Antibody Mutants Against a SWIM Zinc Finger Protein

The binder, an antibody Fv, covers a patch of helix, strand and loop on a SWIM zinc finger family protein from Megasphaera. This surface is rich in acidic and polar side chains, interspersed with tyrosines, an arginine and an isoleucine.

Target sequence: MDLGNWRDFFSSKIYKRGERYYEEGDVSDLKCTEKQITADVYGSDIYEVTIDLDDGQVEGMDCTCPYAEQGEYCKHMVAVLLAAEDEELDEAADAGQKKASWQDILQRLSGKRKINRWI

Starting binder: VH: QVQLVQSGAEVKKPGASVKVSCKAFYYSFTIYLIHWVRQAPGQGLEWVGWINPENGNTNYAQKFQGRVTMTRDTSISTAYMELSRLRSDDTAVYYCARSPIHINILIIWGQGTMVTVSS VL: DIQMTQSPSSVSASVGDRVTIACRASESISSELNWYQQRPGKAPQLLIYAASHYQSGVPSRFSGSGSGTDFTLTINSLQPEDFATYYCQQGYSEPVTFGGGTKLEIK

Structure prediction before any mutation:
């Protein structure tokens, strides 16, 4: 699983449920670095999602919800991955960003593919 | 876009009752609490209580016990707060706000309803 | 009931300044402390929850810290839109209680 193909690892039912959380604005405290994506998802409680990264590869995903504690890929993970993909930085106004954005990670992956294609 | 839309301003005499509505849009109404918070002119925020729209359970601040009734109609995604035996110090803007069921974070607020109690 | 004490009650500052607002709980609330911004004539808006977690769309110049009884909200490089009243609120126990507010005014 990587940041380019993660959708293939979720059932359509789980994906659709997670998409609803994202569209309803329930993802908050999103933090993206080269090593980790973390966020909260508002539900009946606050569920914490952690996605561990190594060079764009997904090394693991965790959520504090009961479903994910049973070892399943949950809808909250989908919501966070969607939010991370759609993350926009105010690059003109924010010189103090501590974390790499999702777009920065995708650009590095896309850049490798584009270079290979042109060669 | 998720939002809470409240009923319009009310002017009441002492001893009357008022019923404020709070209609929810674009989210699953029953999976969140609706809190009611008031603010007298030039004053801070005061918690009135909450209702759980799923089961109708309520929790009221002691100050309002016996004078406040919170209800909901899940078929139209609307919460209500009724305050009886009004007095001049009940003059305030009344807000509804939603939170998760298990944690008291007021994430989305209605626009407020001004209730004026004057003889 | 848990009492929330904010200080200062008001502060005068200029655009570009750094402002720190304190909130103290009468007993430990762990990290269950939320911050709201209220602009004149508007409803409050959530800025920070769980002491240091940020609501979506909140500018990076806002930061929260603290646990137990002592919490702070810091605003770096004030902007014109930041002149508002700020409230802390504990969510640890019911009744839910708010601080008295801090009015941030332009100098």
């Amino acid at each position: 699983m990587d940041l380019g193909n993660w959708r293939d690892f979720f059932s359509s039912k789980i994906y659709k449920r997670g998409e609803r959380y994202y569209e309803e604005g329930d993802v908050s405290d999103l933090k993206c670095t080269e090593k980790q994506i973390t966020a909260d998802v508002y539900g009946s409680d606050i569920y914490e999602v952690t996605i561990d990264l190594d060079d764009g590869q997904v090394e693991g995903m965790d959520c504090t919800c009961p479903y994910a504690e049973q070892g399943e890929y949950c809808k909250h993970m989908v919501a966070v991955l969607l939010a991370a993909e759609d993350e926009e930085l105010d690059e003109a106004a924010d010189a103090g960003q501590k974390k790499a954005s999702w777009q920065d990670i995708l650009q590095r992956l896309s850049g490798k593919r584009k270079i290979n294609r042109w060669i | 876009q998720v939002q809470l839309v409240q009923s319009g301003a009310e002017v009441k005499k002492p001893g009357a009752s008022v019923k404020v509505s709070c209609k929810a849009f674009y989210y699953s109404f029953t999976i969140y609490l609706i809190h009611w918070v008031r603010q007298a002119p030039g004053q801070g925020l005061e918690w009135v209580g909450w209702i759980n729209p799923e089961n109708g359970n309520t929790n009221y601040a002691q100050k309002f016990q016996g004078r406040v009734t919170m209800t909901r109609d899940t078929s139209i995604s609307t919460a209500y707060m009724e305050l009886s035996r009004l007095r001049s110090d009940d003059t305030a803007v009344y807000y509804c706000a939603r939170s998760p069921i298990h944690i008291n974070i007021l994430i989305i607020w209605g626009q407020g309803t001004m209730v004026t109690v004057s003889s | 009931d848990i009492q929330m004490t904010q200080s200062p009650s008001s502060v005068s500052a200029s655009v570009g300044d750094r402002v720190t607002i304190a909130c103290r709980a009468s007993e430990s609330i762990s990290s269950e402390l939320n911050w709201y911004q209220q602009r004149p004539g508007k409803a409050p808006q959530l800025l920070i929850y769980a002491a240091s977690h940020y609501q979506s769309g909140v500018p990076s110049r806002f930061s929260g810290s603290g646990s137990g009884t002592d919490f702070t909200l810091t605003i770096n490089s004030l902007q014109p839109e930041d002149f508002a009243t700020y409230y802390c609120q504990q969510g640890y126990s019911e009744p839910v209680t708010f601080g008295g507010g801090t009015k941030l005014e332009i100098k």

All structures and outcomes here are computed rather than measured, with each effect reflecting how favorable a predicted interface looks. Binder residues carry H: for the heavy chain or L: for the light chain and are numbered sequentially along each, not by an antibody scheme. Target residues have no prefix. Each mutant is made from and compared with the incumbent, the best design so far.

1. Q: H:Ile107, in CDR-H3, rests against Tyr42. Does changing H:isoleucine 107 to arginine make the predicted association less stable?
A: Yes, much less stable. The mutant cannot be placed reliably on the target. A long, charged side chain probably fits poorly where a compact hydrophobic one meets the ring.

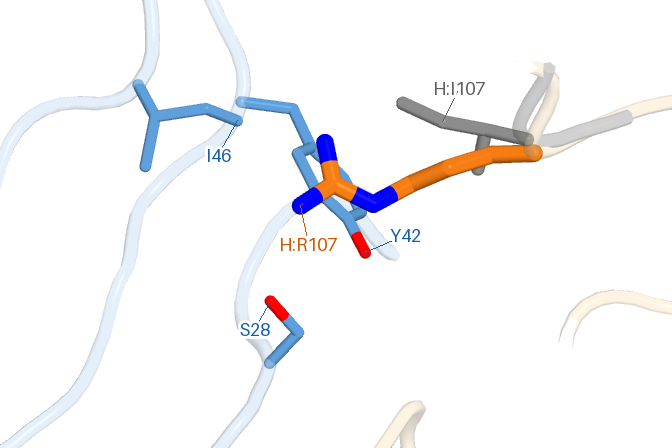
H:isoleucine 107 to arginine is overlaid on the incumbent's pose, with the old side chain gray, the new one orange, and target residues Ser28, Tyr42 and Ile46 blue. Here and below, any dashes link polar atoms that lie close in one sampled model; the text follows the consensus of the predictions, so the two can differ.

2. Q: H:Arg98, in CDR-H3, forms a salt bridge with Asp26. Framework residue L:Tyr49 hydrogen-bonds to Ser28 and Asp40 and touches Tyr42. Suppose H:arginine 98 to lysine and L:tyrosine 49 to phenylalanine are introduced. What happens to predicted binding?
A: It weakens sharply, and no trustworthy pose emerges. Lysine keeps the charge and phenylalanine the ring, so arginine's geometry, tyrosine's hydroxyl or both may matter.

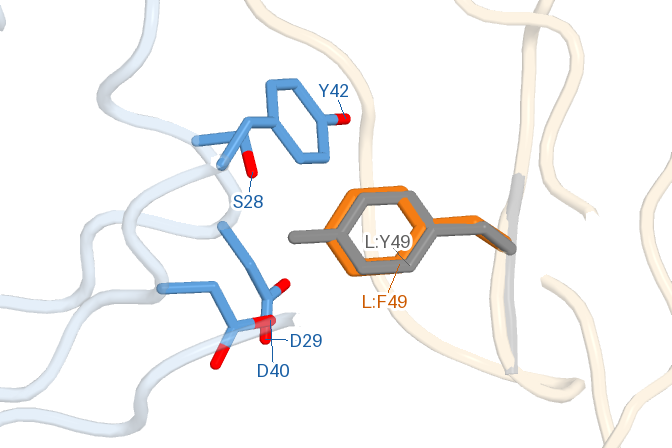
L:tyrosine 49 to phenylalanine is overlaid on the incumbent's pose near Ser28, Asp29, Asp40 and Tyr42.

3. Q: H:Tyr27, in CDR-H1, grazes Glu24. Is the H:tyrosine 27 to glutamine mutant predicted to bind more strongly?
A: Yes, it appears to, and it becomes the incumbent. Glutamine lies against Arg20 and Glu24, hydrogen-bonding to Arg20 and, through its backbone, to Glu24. A flexible, polar side chain seems to suit these charged helix residues better than a bulky ring.

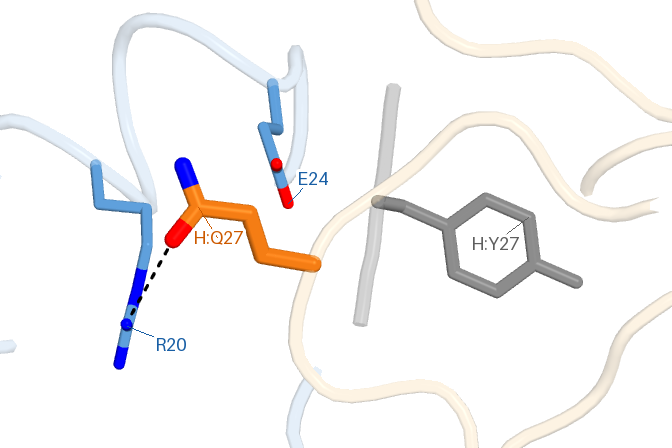
H:tyrosine 27 to glutamine is shown with Arg20 and Glu24.

4. Q: H:Gln27 engages Arg20 and Glu24. H:His102, in CDR-H3, touches Ser44 and Asp45 and shares a backbone hydrogen bond with Ser44. Are H:glutamine 27 to tyrosine and H:histidine 102 to arginine together expected to increase affinity?
A: No; a decrease is expected. Arginine keeps the backbone bond and adds another bond to Ser44, while tyrosine only leans on Glu24. Losing glutamine's helix contacts probably contributes, and arginine's own effect is unresolved.

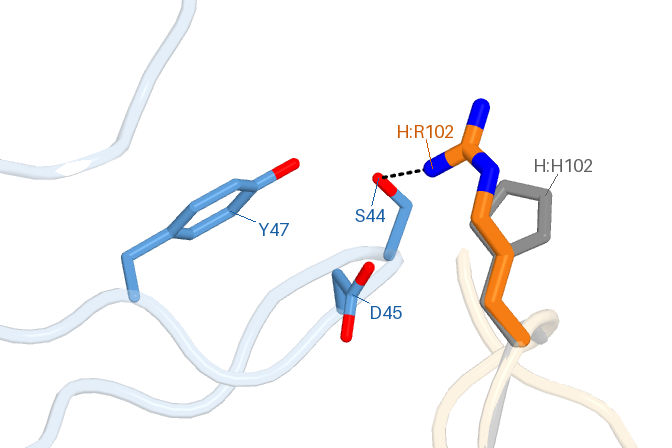
H:histidine 102 to arginine is shown with Ser44, Asp45 and Tyr47.

5. Q: H:Tyr32, in CDR-H1, hydrogen-bonds to Asp26 and the Tyr42 backbone and lies against Gly43. H:Ile107 touches Tyr42. Does H:tyrosine 32 to lysine, with H:isoleucine 107 to leucine, represent an improvement in modelled binding?
A: No, a regression. Leucine still meets Tyr42, but lysine merely brushes Glu24 and Asp26, and several other contacts rearrange. The lost tyrosine bonds are a plausible cause, though neither edit is tested alone.

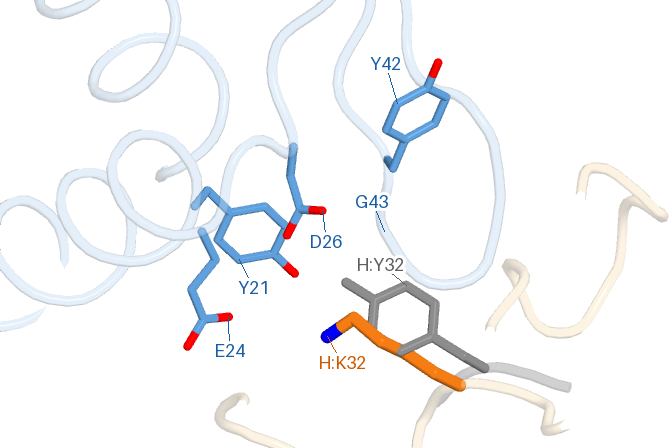
H:tyrosine 32 to lysine is shown with Tyr21, Glu24, Asp26, Tyr42 and Gly43.

6. Q: L:Gln55, in CDR-L2, sits against Tyr42 and hydrogen-bonds to it. Does L:glutamine 55 to methionine make the computed association less stable?
A: Yes, it becomes less stable. Methionine hardly reaches Ser28 or Tyr42. L:Tyr49 gains a bond to Tyr42 and contact with Ile46, but these apparently cannot make up for the missing amide.

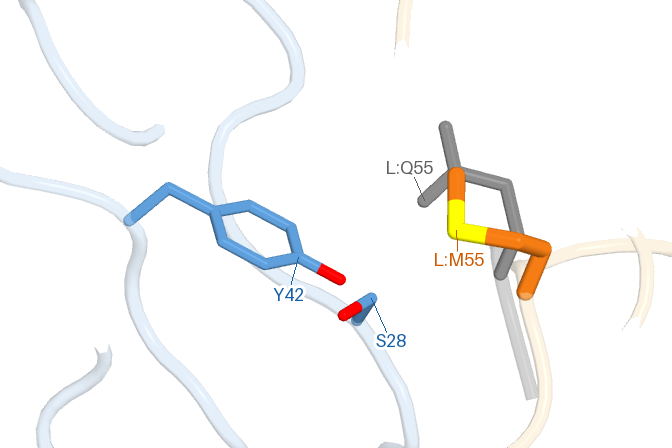
L:glutamine 55 to methionine is shown with Ser28 and Tyr42.

7. Q: H:Ser28, in CDR-H1, makes glancing contact with Arg20. Suppose H:serine 28 to threonine is introduced. What happens to predicted binding?
A: Probably little change at all, and the incumbent stays. The pose shifts, and threonine has no consistent partner on the target. This position seems to contribute little.

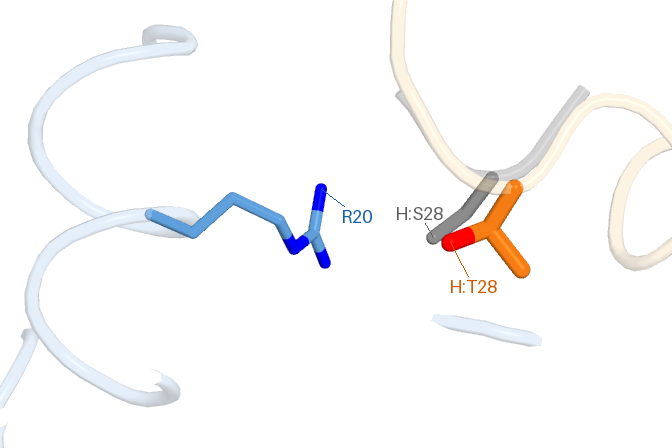
H:serine 28 to threonine is shown with Arg20.

8. Q: H:Gln27 contacts Arg20 and Glu24, while L:Tyr54, in CDR-L2, hydrogen-bonds to Asp29 through its backbone. Is the mutant combining H:glutamine 27 to tyrosine and L:tyrosine 54 to leucine predicted to bind more strongly?
A: No, it appears to bind far more weakly, with no dependable pose. The first edit restores the starting heavy chain, which does give a pose, so suspicion also falls on leucine. The ring of L:Tyr54 may help shape its loop.

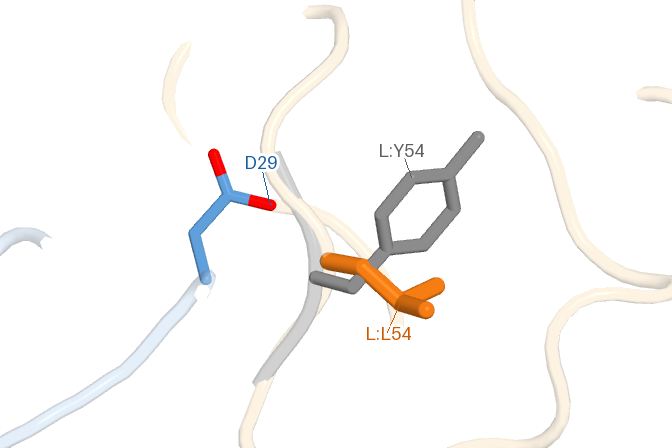
L:tyrosine 54 to leucine is shown with Asp29.

9. Q: H:Ile31, in CDR-H1, skims Tyr21, Gly43 and Ser44. H:Ile103, in CDR-H3, rests on Ile46. Are H:isoleucine 31 to glutamate and H:isoleucine 103 to valine expected to increase affinity?
A: Yes, an increase is expected, and both edits are carried forward. Glutamate meets Tyr21 and hydrogen-bonds to it, valine retains Ile46, and H:Ser28 gains a bond to Arg20. A carboxylate is a good partner for a tyrosine hydroxyl, which could explain the gain, but valine may share the credit.

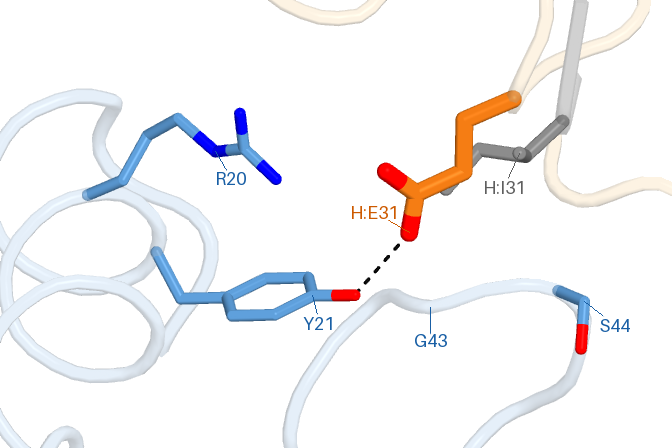
H:isoleucine 31 to glutamate is shown with Arg20, Tyr21, Gly43 and Ser44.

10. Q: L:Tyr54 holds Asp29 through backbone hydrogen bonds. Does L:tyrosine 54 to asparagine represent an improvement in predicted binding?
A: No, a regression. Asparagine keeps one backbone bond to Asp29, and it, L:Gln55 and L:Ser56 all gain bonds to the target's Ser28. Meanwhile H:Glu31 loses its packing against Tyr21, and H:Pro100 loses Asp45. As with leucine here, removing the ring may alter the loop and so the seating of the binder.

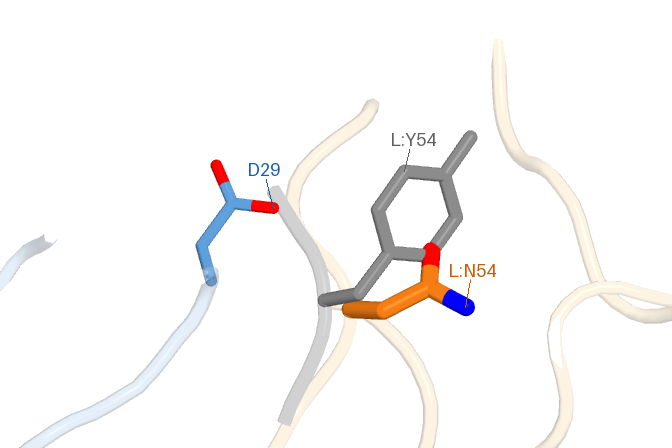
L:tyrosine 54 to asparagine is shown with Asp29.

11. Q: H:Ser28 now hydrogen-bonds to Arg20. Does H:serine 28 to glutamine make the modelled association less stable?
A: No, stability is about the same, and serine stays. Glutamine touches Arg20 without the hydrogen bond. Together with the threonine mutant, this suggests a position that tolerates different polar side chains.

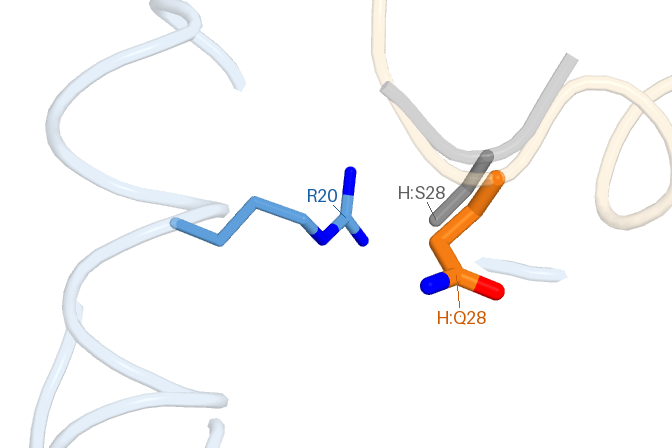
H:serine 28 to glutamine is shown with Arg20.

12. Q: H:Gln27 lies against Arg20 and Glu24, and H:His102 against Ser44 and Asp45. Suppose H:glutamine 27 to tyrosine and H:histidine 102 to asparagine are introduced. What happens to computed binding?
A: It probably weakens. Tyrosine touches only Glu24, and asparagine keeps only the backbone bond to Ser44. H:Glu31 also loses Tyr21, and H:Ser28 its bond to Arg20. Both edited positions give up contacts, so either may be responsible.

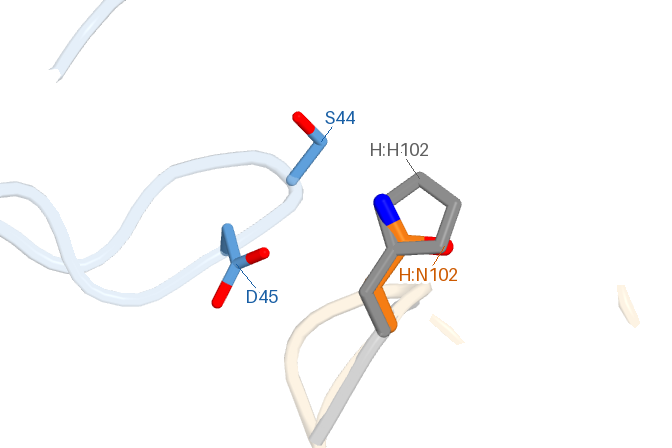
H:histidine 102 to asparagine is shown with Ser44 and Asp45.

13. Q: H:Tyr26, in CDR-H1, lightly brushes Glu24. Is the H:tyrosine 26 to glycine mutant predicted to bind more strongly?
A: No, it appears to bind much more weakly. Glycine brushes Glu24 too, so direct contact does not explain the drop. Nearby, H:Gln27 loses its packing against Glu24, H:Ser28 switches from Arg20 to Glu24, and H:Glu31 loses its bond to Tyr21. Tyrosine may brace a loop that flexible glycine lets slip.

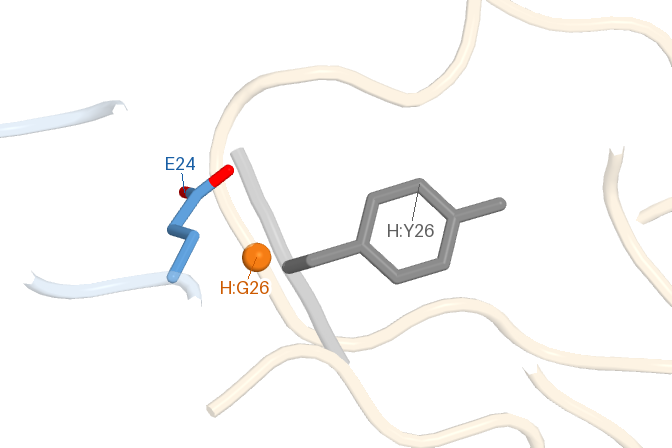
H:tyrosine 26 to glycine is shown with Glu24.

14. Q: H:Pro100, in CDR-H3, sits against Asp45, and L:Gln55 hydrogen-bonds to Tyr42. Are H:proline 100 to arginine and L:glutamine 55 to tryptophan expected to increase affinity?
A: No; a large decrease is expected. The pose is too uncertain to assign contacts. Losing proline's rigidity, losing the amide or crowding the interface could each contribute.

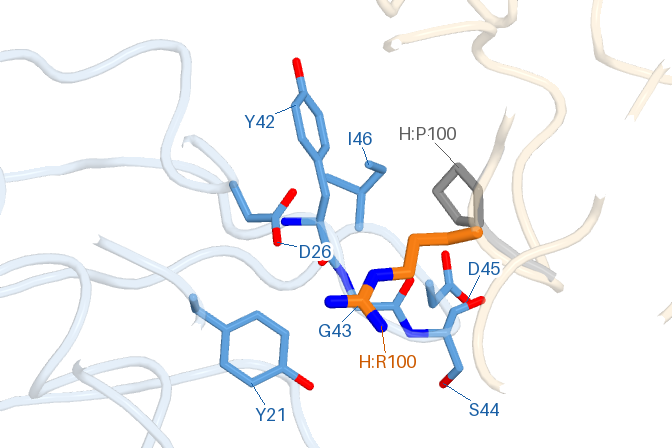
H:proline 100 to arginine is overlaid on the incumbent's pose near Tyr21, Asp26 and Tyr42 through Ile46.

15. Q: In CDR-H3, H:Ile101 shares a backbone hydrogen bond with Ser44, and H:Ile105 touches Ile46. Does H:isoleucine 101 to glutamine, with H:isoleucine 105 to leucine, represent an improvement in predicted binding?
A: Yes, an improvement, and this mutant becomes the incumbent. Glutamine keeps the backbone bond and settles against Ser44, while leucine meets Tyr42 instead of Ile46. H:Glu31 gains contact with Gly43 and Ser44, including a bond to the Ser44 backbone. The pair probably gives a closer fit around this target loop, though their contributions cannot be separated.

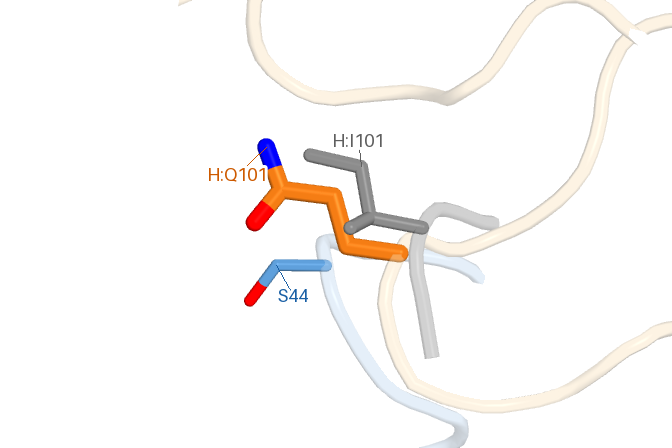
H:isoleucine 101 to glutamine is shown with Ser44.

16. Q: In CDR-L2, L:His53 hydrogen-bonds to Asp29 and Asp40, and L:Ser56 grazes Val27 and Ser28. Do L:histidine 53 to tyrosine and L:serine 56 to tryptophan make the predicted association less stable?
A: Yes, far less stable, and no reliable arrangement is found. Tyrosine may fail to bridge the two aspartates, tryptophan may be too bulky, or both.

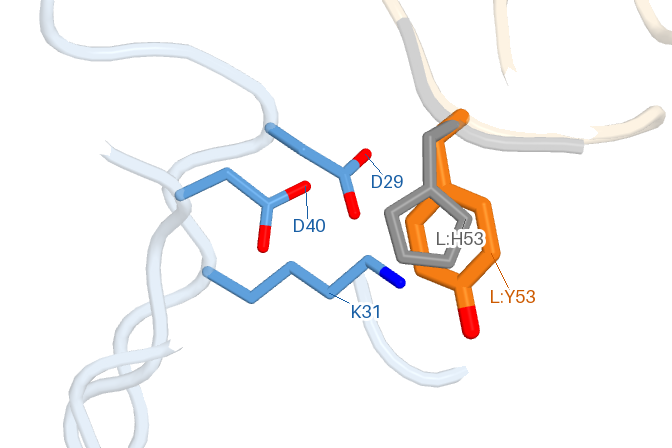
L:histidine 53 to tyrosine is overlaid on the incumbent's pose near Asp29, Lys31 and Asp40.

The best design overall is mutant 15, which has a confidently modelled interface and is predicted to bind far better than the start. Its edits leave it with H:Gln27, H:Glu31, H:Gln101, H:Val103 and H:Leu105.

Final binder: VH: QVQLVQSGAEVKKPGASVKVSCKAFYQSFTEYLIHWVRQAPGQGLEWVGWINPENGNTNYAQKFQGRVTMTRDTSISTAYMELSRLRSDDTAVYYCARSPQHVNLLIIWGQGTMVTVSS VL: DIQMTQSPSSVSASVGDRVTIACRASESISSELNWYQQRPGKAPQLLIYAASHYQSGVPSRFSGSGSGTDFTLTINSLQPEDFATYYCQQGYSEPVTFGGGTKLEIK

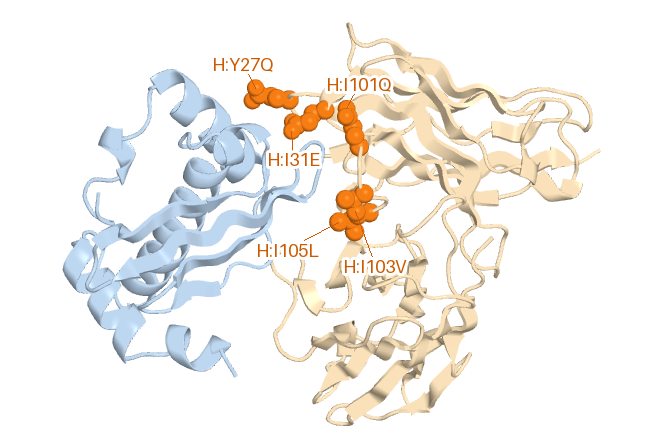
The final complex shows the target in pale blue and the binder in pale orange, with side chains that differ from the start as orange spheres.

Along the target's helix, the predictions favor polar partners: glutamine at H:27 against Arg20 and Glu24, and probably glutamate at H:31 against Tyr21. The aspartates are met by hydrogen-bond donors, with H:Tyr32 and H:Arg98 at Asp26, L:Tyr49 at Asp40, and L:His53 between Asp29 and Asp40. Each donor is replaced only alongside another edit, but all those mutants fare worse.

Around Tyr42 and Ile46, the favored design uses aliphatic side chains at H:103, H:105 and H:107, plus the amide of L:Gln55. H:Gln101 and H:His102 pair with the Ser44 backbone, while H:Pro100 rests on Asp45. The predictions also favor keeping H:Tyr26 and L:Tyr54, possibly for loop shape, whereas H:28 accepts serine, threonine or glutamine.

They disfavor glycine at H:26, tyrosine at H:27, arginine at H:107, asparagine at L:54 and methionine at L:55, and they suggest caution with added bulk in CDR-L2. Although the surface is acidic, no mutant that introduces arginine or lysine improves predicted binding, so a well-placed partner appears to count for more than added positive charge.